Scientist: The surface this minibinder covers is largely helical, a patch of methionines and other nonpolar side chains bordered by polar and charged ones. It belongs to a response regulator from an Anaerolineae bacterium, possibly just one domain of that protein.

The target sequence is METLKILVIDDDPMTCSLLETVLGMENFQTVSTSHIKNEDVLALLNQENPQLIILDYHLGGEETIADVKVIRADETWHTLPILMTSGIDYKQKCLDAGANGFVLKPFDWREIVDHVVKIRNDIIQQEV

The starting binder is MSRGMRILLDFVARMIKGVSREPDPERRREYLEALAQVYDLAISMGLNLPPVLAFARREVRKIKDRRVREAALAEVNRAEAAYRRALAQ

Predicted structure:
């Protein structure tokens, strides 16, 4: 029995509430925040120690692509699964920066769940 | 009560409070749309939705503003009909 901890970073409270509910119904643990304190994504990851992050493309009008690149360059966090979200189709830009997936808003909730489930299954297979 | 069911009931309670307390009609619509999305997802997951809708109906009946109460009840009725259609498959 494995509890996947998901960090949701989105400045829309309704989006956070929906993601927490949808993922919680699938028995995932979630924690959400509306911003990256001191613009230091690694400090947030060290604090929360998640197994996956769902990251909004814009936080307070600023792109988060730089945060993805910082994560990918980090010795500890470089393999962290990153699922990006946006109301505009930035899929290729997100994947090029190192994200594992992208979901366009308004969400297809099955698509979100499918991405997260696939990541959990990939983690389990790596232990074999 | 399962953890997933408790999470669903907690969400429903929070969204209905949002509908009840929000003076802006556009913001109230957002709460109702969130409820609709989660009801429909719960149906697709095969969750036991009737007790959740019974709870939702009880909470919605507490709303004092008639127009707001009627809009919230309409969403409960829509979700119940969707649930019955899913069972007929």

Colleague: The binder lays its first two helices across that patch. Every structure and every change in binding we discuss is computed, not measured.

Scientist: Binder Met15, in the first helix, rests on target Met14, and binder Met45, in the second, lies against target Met25 and Glu26. I'm curious whether p.Met15Glu with p.Met45Pro leaves the target bound more firmly.

Colleague: No, far less firmly, by prediction, and the mutant has no reliable placement on the target. Glutamate puts a charge beside a nonpolar partner, and proline tends to disrupt helices. Either could be responsible, so the starting design remains the running best.

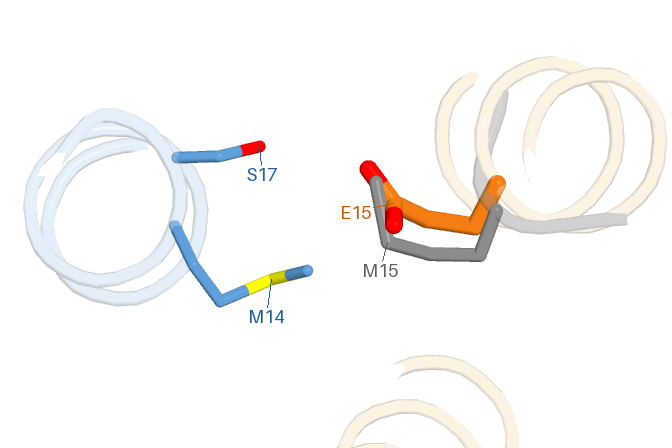
The p.Met15Glu replacement near target Met14 and Ser17, with the mutant laid onto the earlier design's pose, the old side chain gray, the new one orange and target residues blue. Each close-up shows one of several predicted models, with close polar atoms joined by dashes; only those that persist from model to model count as bonds in the text.

Scientist: Binder Phe11, in the first helix, sits against target Leu18 and Thr21. What's p.Phe11Val likely to do to binding?

Colleague: Likely diminish it sharply. No dependable bound arrangement emerges. Valine is much shorter and less comfortable in a helix, and it probably cannot cover the surface that the ring does.

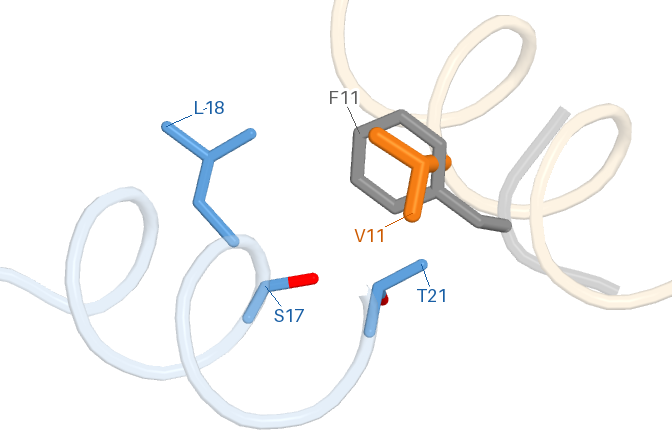
The p.Phe11Val replacement with target Ser17, Leu18 and Thr21.

Scientist: Take the same Phe11, on target Leu18 and Thr21. Tell me whether the p.Phe11Leu mutant gains or loses affinity.

Colleague: It loses a great deal of predicted affinity, again without a trustworthy placement. Leucine is nonpolar and suits helices, so I infer that the size and flat shape of the ring matter.

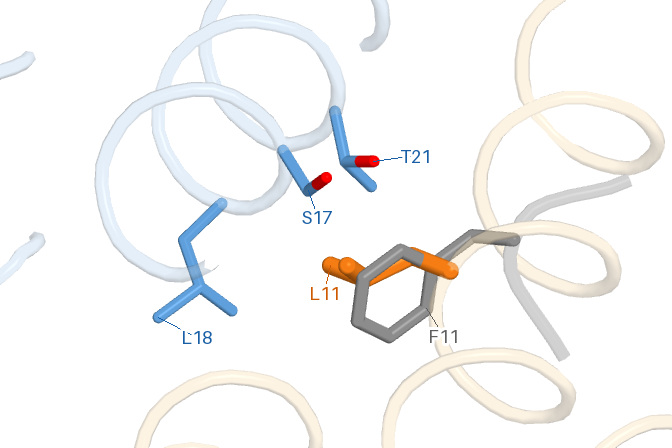
The p.Phe11Leu replacement with target Ser17, Leu18 and Thr21.

Scientist: Binder Arg14, in the first helix, hydrogen-bonds to target Ser17, and binder Ser44, in the second, to target Arg110. Does p.Arg14Thr with p.Ser44Glu hold the target more firmly than the running best does?

Colleague: No, less firmly in the prediction. Thr14 only grazes target Ser17, while Glu44 forms a salt bridge with target Arg110 and leans on Trp109. Contacts shift elsewhere too, with binder Met45 leaving target Glu26. The shortened reach at position 14 may outweigh the new salt bridge, but the two replacements cannot be judged separately.

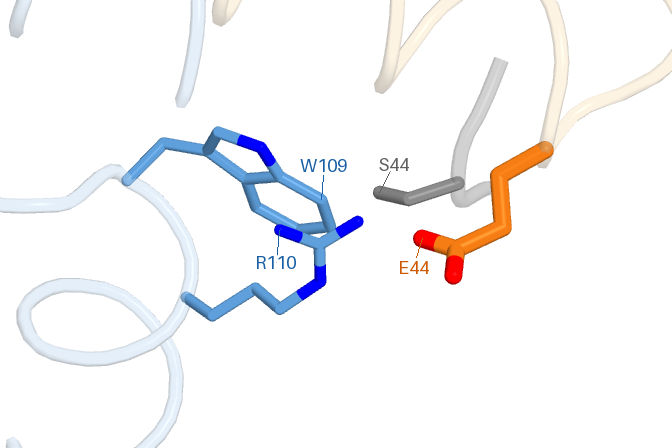
The p.Ser44Glu replacement with target Trp109 and Arg110.

Scientist: Back to binder Phe11 and its contact with target Leu18 and Thr21. What's p.Phe11Tyr likely to do?

Colleague: Likely weaken binding greatly, with no credible bound position. The ring survives, but the added hydroxyl may lack room or a hydrogen-bond partner. Alongside valine and leucine, this suggests a site that is particular about both shape and polarity.

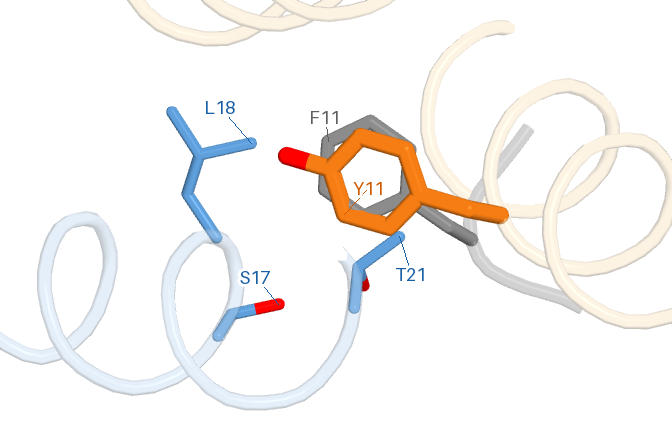
The p.Phe11Tyr replacement with target Ser17, Leu18 and Thr21.

Scientist: Binder Gly4, early in the first helix, just brushes target Met25. Does the p.Gly4Lys mutant gain or lose affinity?

Colleague: It gains predicted affinity and becomes the running best. Lys4 itself makes only light contact with target Met25 and Asn27. Binder Ile7 now reaches target Met25, binder Arg27 pairs with target Asp12, and a few other contacts come and go. None clearly explains the gain, though replacing a flexible glycine may steady the helix.

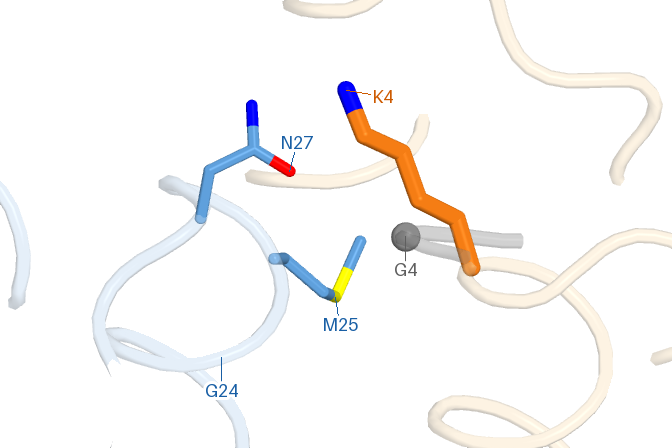
The p.Gly4Lys replacement with target Gly24, Met25 and Asn27.

Scientist: In that design, binder Phe11 covers target Ser17, Leu18 and Thr21, and binder Tyr31, in the second helix, meets target Met14. I'd like your view on whether p.Phe11Leu with p.Tyr31Phe binds more firmly.

Colleague: No, it is expected to bind much less firmly. Phe31 still meets target Met14, but Leu11 keeps only Leu18 and Thr21, and binder Val38 comes away from target Thr21. Leucine at position 11 does badly on its own in the starting design, so it is the likelier culprit.

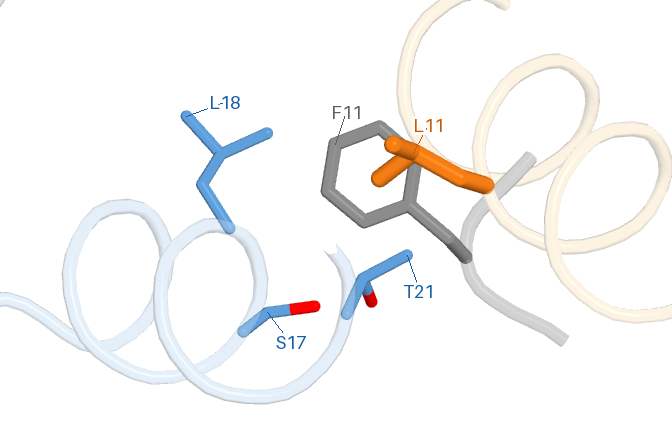
The p.Phe11Leu replacement, from the mutant that also has p.Tyr31Phe, with target Ser17, Leu18 and Thr21.

Scientist: Binder Leu8, in the first helix, now scarcely reaches target Met25, and binder Ala82, in the fourth, has no lasting contact with the target. What are p.Leu8Phe and p.Ala82Ser likely to do together?

Colleague: Likely enhance binding, and both join p.Gly4Lys in the running best. Phe8 settles against target Met25, as does binder Lys4, and binder Asp40 gains a hydrogen bond to target Trp109. Aromatic rings pair well with methionine, which is a plausible reason. Ser82 stays away from the interface, but neither replacement is tested alone.

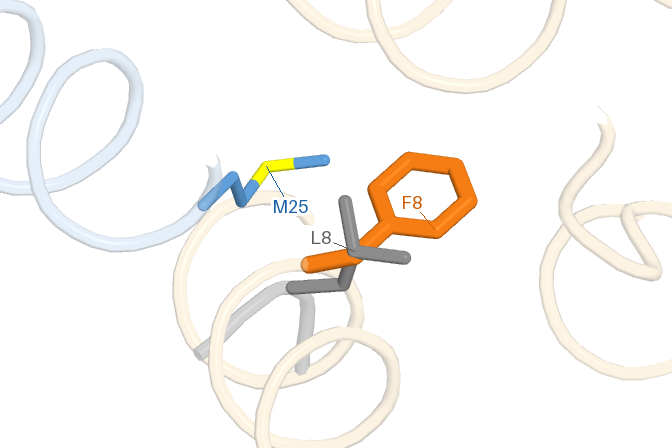
The p.Leu8Phe replacement with target Met25.

Scientist: Binder Met45 lies against target Met25 and Glu26. Tell me whether the p.Met45Arg mutant gains or loses affinity.

Colleague: It gains affinity in the prediction, so Arg45 is carried into the running best. It forms a salt bridge with target Glu26 and lies along Trp109, while binder Val38 picks up target Met25. Arginine probably suits this edge of the patch because it offers a charge to the acid and a long side chain to the ring.

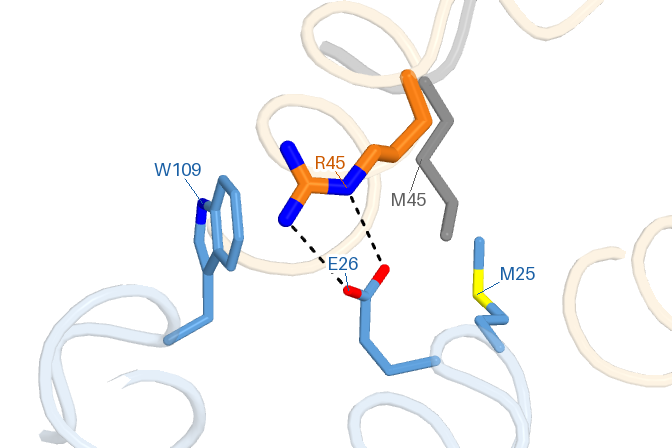
The p.Met45Arg replacement with target Met25, Glu26 and Trp109.

Scientist: Binder Arg3, in the first helix, hydrogen-bonds to the backbone of target Gly24, and Arg45 engages target Glu26 and Trp109. Does p.Arg3Glu with p.Arg45Met leave the target more firmly bound?

Colleague: No, the modelled binding is far weaker. Glu3 makes no lasting contact, and Met45 returns to target Met25 without the salt bridge. Undoing the previous gain probably accounts for part of the loss. Glutamate also cannot donate a hydrogen bond to a backbone carbonyl, though its share is uncertain.

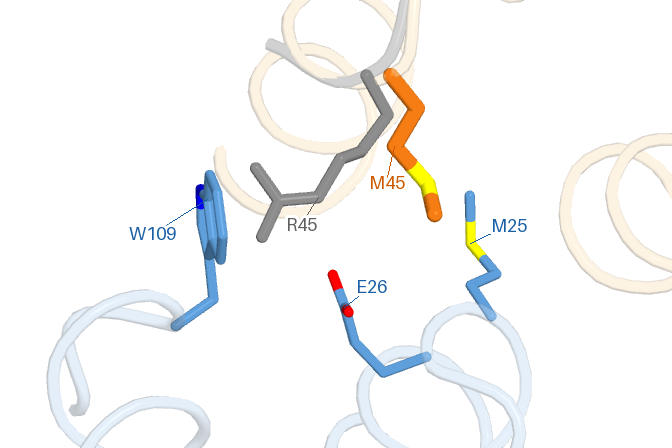
The p.Arg45Met replacement with target Met25, Glu26 and Trp109.

Scientist: Binder Arg14 now hydrogen-bonds to both Ser17 and Thr21 on the target. What's p.Arg14Glu likely to do to binding?

Colleague: Likely next to nothing, so the running best keeps arginine. Glu14 bonds to target Ser17 but not Thr21. A serine hydroxyl can either donate or accept a hydrogen bond, so reaching it may matter more than the charge. That would also fit the earlier mutant with the shorter threonine.

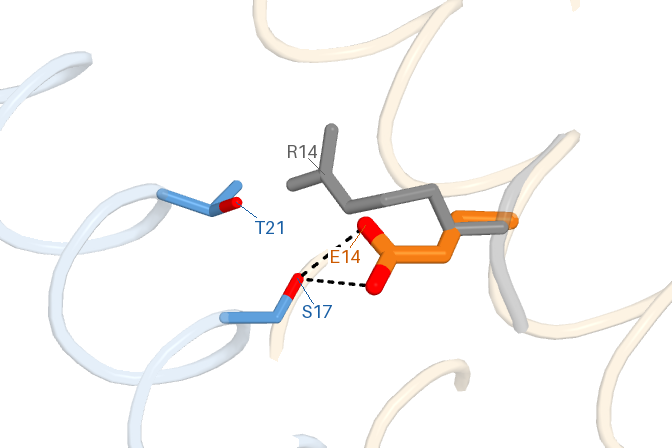
The p.Arg14Glu replacement with target Ser17 and Thr21.

Scientist: Binder Ala42, in the second helix, makes only glancing contact with target Met25. Does the p.Ala42Asn mutant gain or lose affinity?

Colleague: It loses heavily, as computed. Asn42 presses against target Met25, but binder Val38 loses that residue and binder Arg14 loses its bond to target Thr21. A larger, polar side chain may crowd a nonpolar spot and displace better contacts.

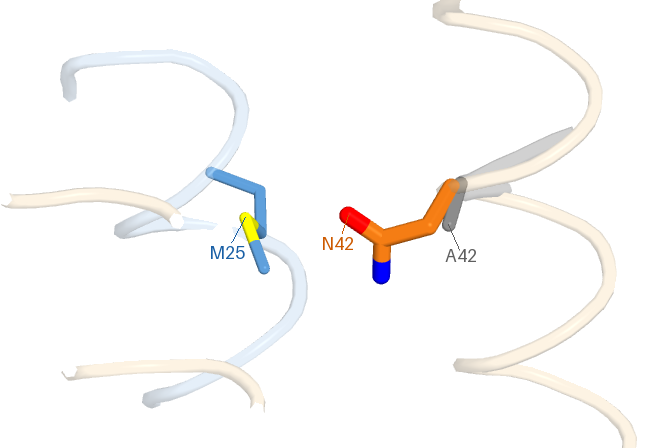
The p.Ala42Asn replacement with target Met25.

Scientist: Binder Leu47, in the loop after the second helix, also just skims target Met25. I wonder whether p.Leu47Tyr binds more firmly than the running best.

Colleague: No, about as firmly, by prediction, and leucine stays. Tyr47 lies against target Met25 and hydrogen-bonds to its backbone. However, binder Lys4 loses its own bond to that backbone, and binder Asp40 and Ser44 lose theirs to target Trp109 and Arg110. The gains and losses seem to cancel.

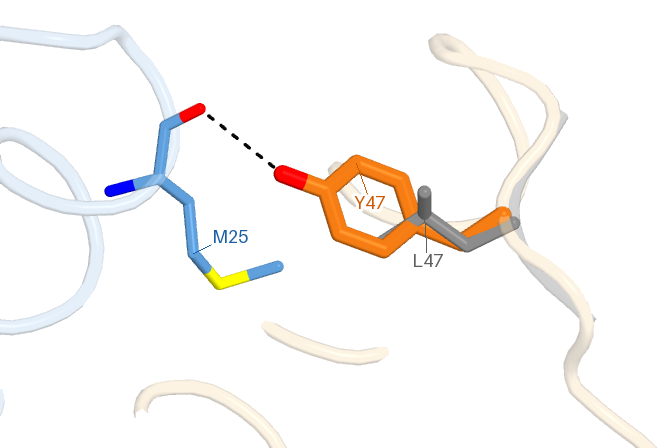
The p.Leu47Tyr replacement with target Met25.

Scientist: Binder Phe11 spans target Ser17, Leu18 and Thr21, and binder Ala34, in the second helix, also touches target Leu18. What's p.Phe11Leu with p.Ala34Met likely to do?

Colleague: Likely diminish binding severely. Met34 spreads over target Met14, Thr15 and Leu18, but Leu11 loses Leu18, and binder Arg3 and Lys4 lose their bonds to the target backbone. The added bulk apparently does not make up for the missing ring, although Met34 alone is untested.

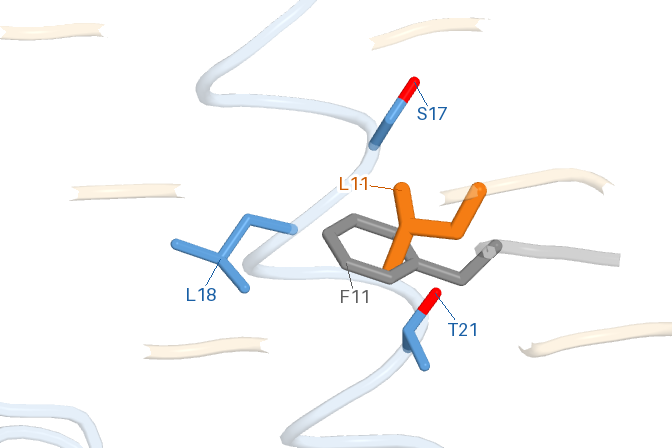
The p.Phe11Leu replacement, from the mutant that also has p.Ala34Met, with target Ser17, Leu18 and Thr21.

Scientist: Binder Leu41, in the second helix, nestles among target Val22, Met25 and Trp109. Tell me whether the p.Leu41Arg mutant gains or loses affinity.

Colleague: It loses much of its predicted affinity and cannot be placed on the target with any certainty. This is a nonpolar pocket, and burying a charge there is probably costly.

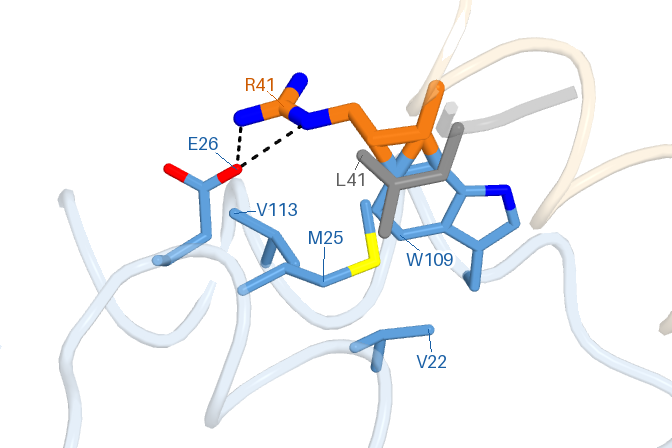
The p.Leu41Arg replacement with target Val22, Met25, Glu26, Trp109 and Val113.

Scientist: With Leu41 again among target Val22, Met25 and Trp109, does p.Leu41Lys leave the target bound more firmly than the running best does?

Colleague: No, far less firmly in the model. Lys41 keeps those neighbours and even forms a salt bridge with target Glu26, but binder Ala34, Gln37 and Val38 lose their packing against target Leu18, Asp108 and Met25, respectively. As with arginine, a long, charged side chain seems to suit this pocket poorly.

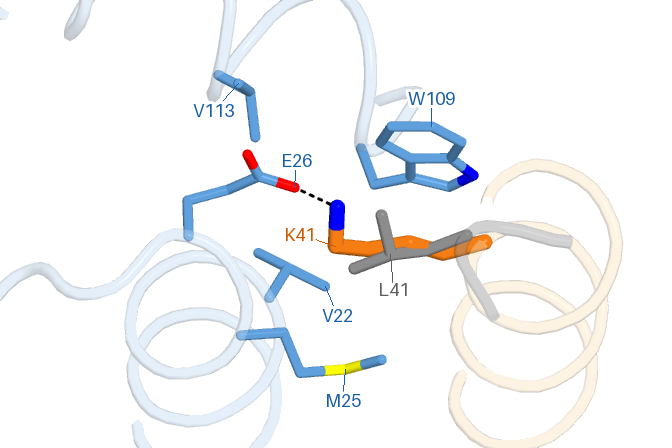
The p.Leu41Lys replacement with target Val22, Met25, Glu26, Trp109 and Val113.

Scientist: Which design comes out best overall?

Colleague: The one carrying p.Gly4Lys, p.Leu8Phe, p.Met45Arg and p.Ala82Ser. It is predicted to bind far better than the start, and its interface is modelled with confidence.

Its sequence is MSRKMRIFLDFVARMIKGVSREPDPERRREYLEALAQVYDLAISRGLNLPPVLAFARREVRKIKDRRVREAALAEVNRAEASYRRALAQ

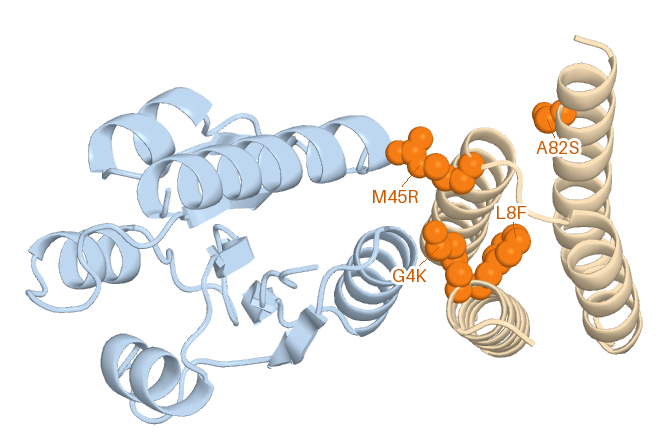
The whole final complex, with the target pale blue, the binder pale orange and the side chains that differ from the start as orange spheres.

Scientist: So what does this target want from a binder?

Colleague: The predictions favor a closely fitted nonpolar centre. That means phenylalanine at binder position 11, over target Leu18 and Thr21, and leucine at 41, among target Val22, Met25 and Trp109. Target Met25 is best surrounded by binder Ile7, Val38 and probably Phe8, with a small alanine left at 42.

At the edges, they favor lysine over glycine at binder position 4, and arginine at 45 to meet target Glu26 and Trp109. Binder Arg3, Arg27, Gln37, Asp40 and Ser44 supply further polar contacts, though their individual worth is unknown. There is latitude at 14, where arginine or glutamate reaches target Ser17, and at 47, which takes leucine or tyrosine.

They argue against valine, leucine or tyrosine at binder position 11, a positive charge at 41 and asparagine at 42. A new salt bridge or extra contact is not favored when it comes at the expense of the central packing.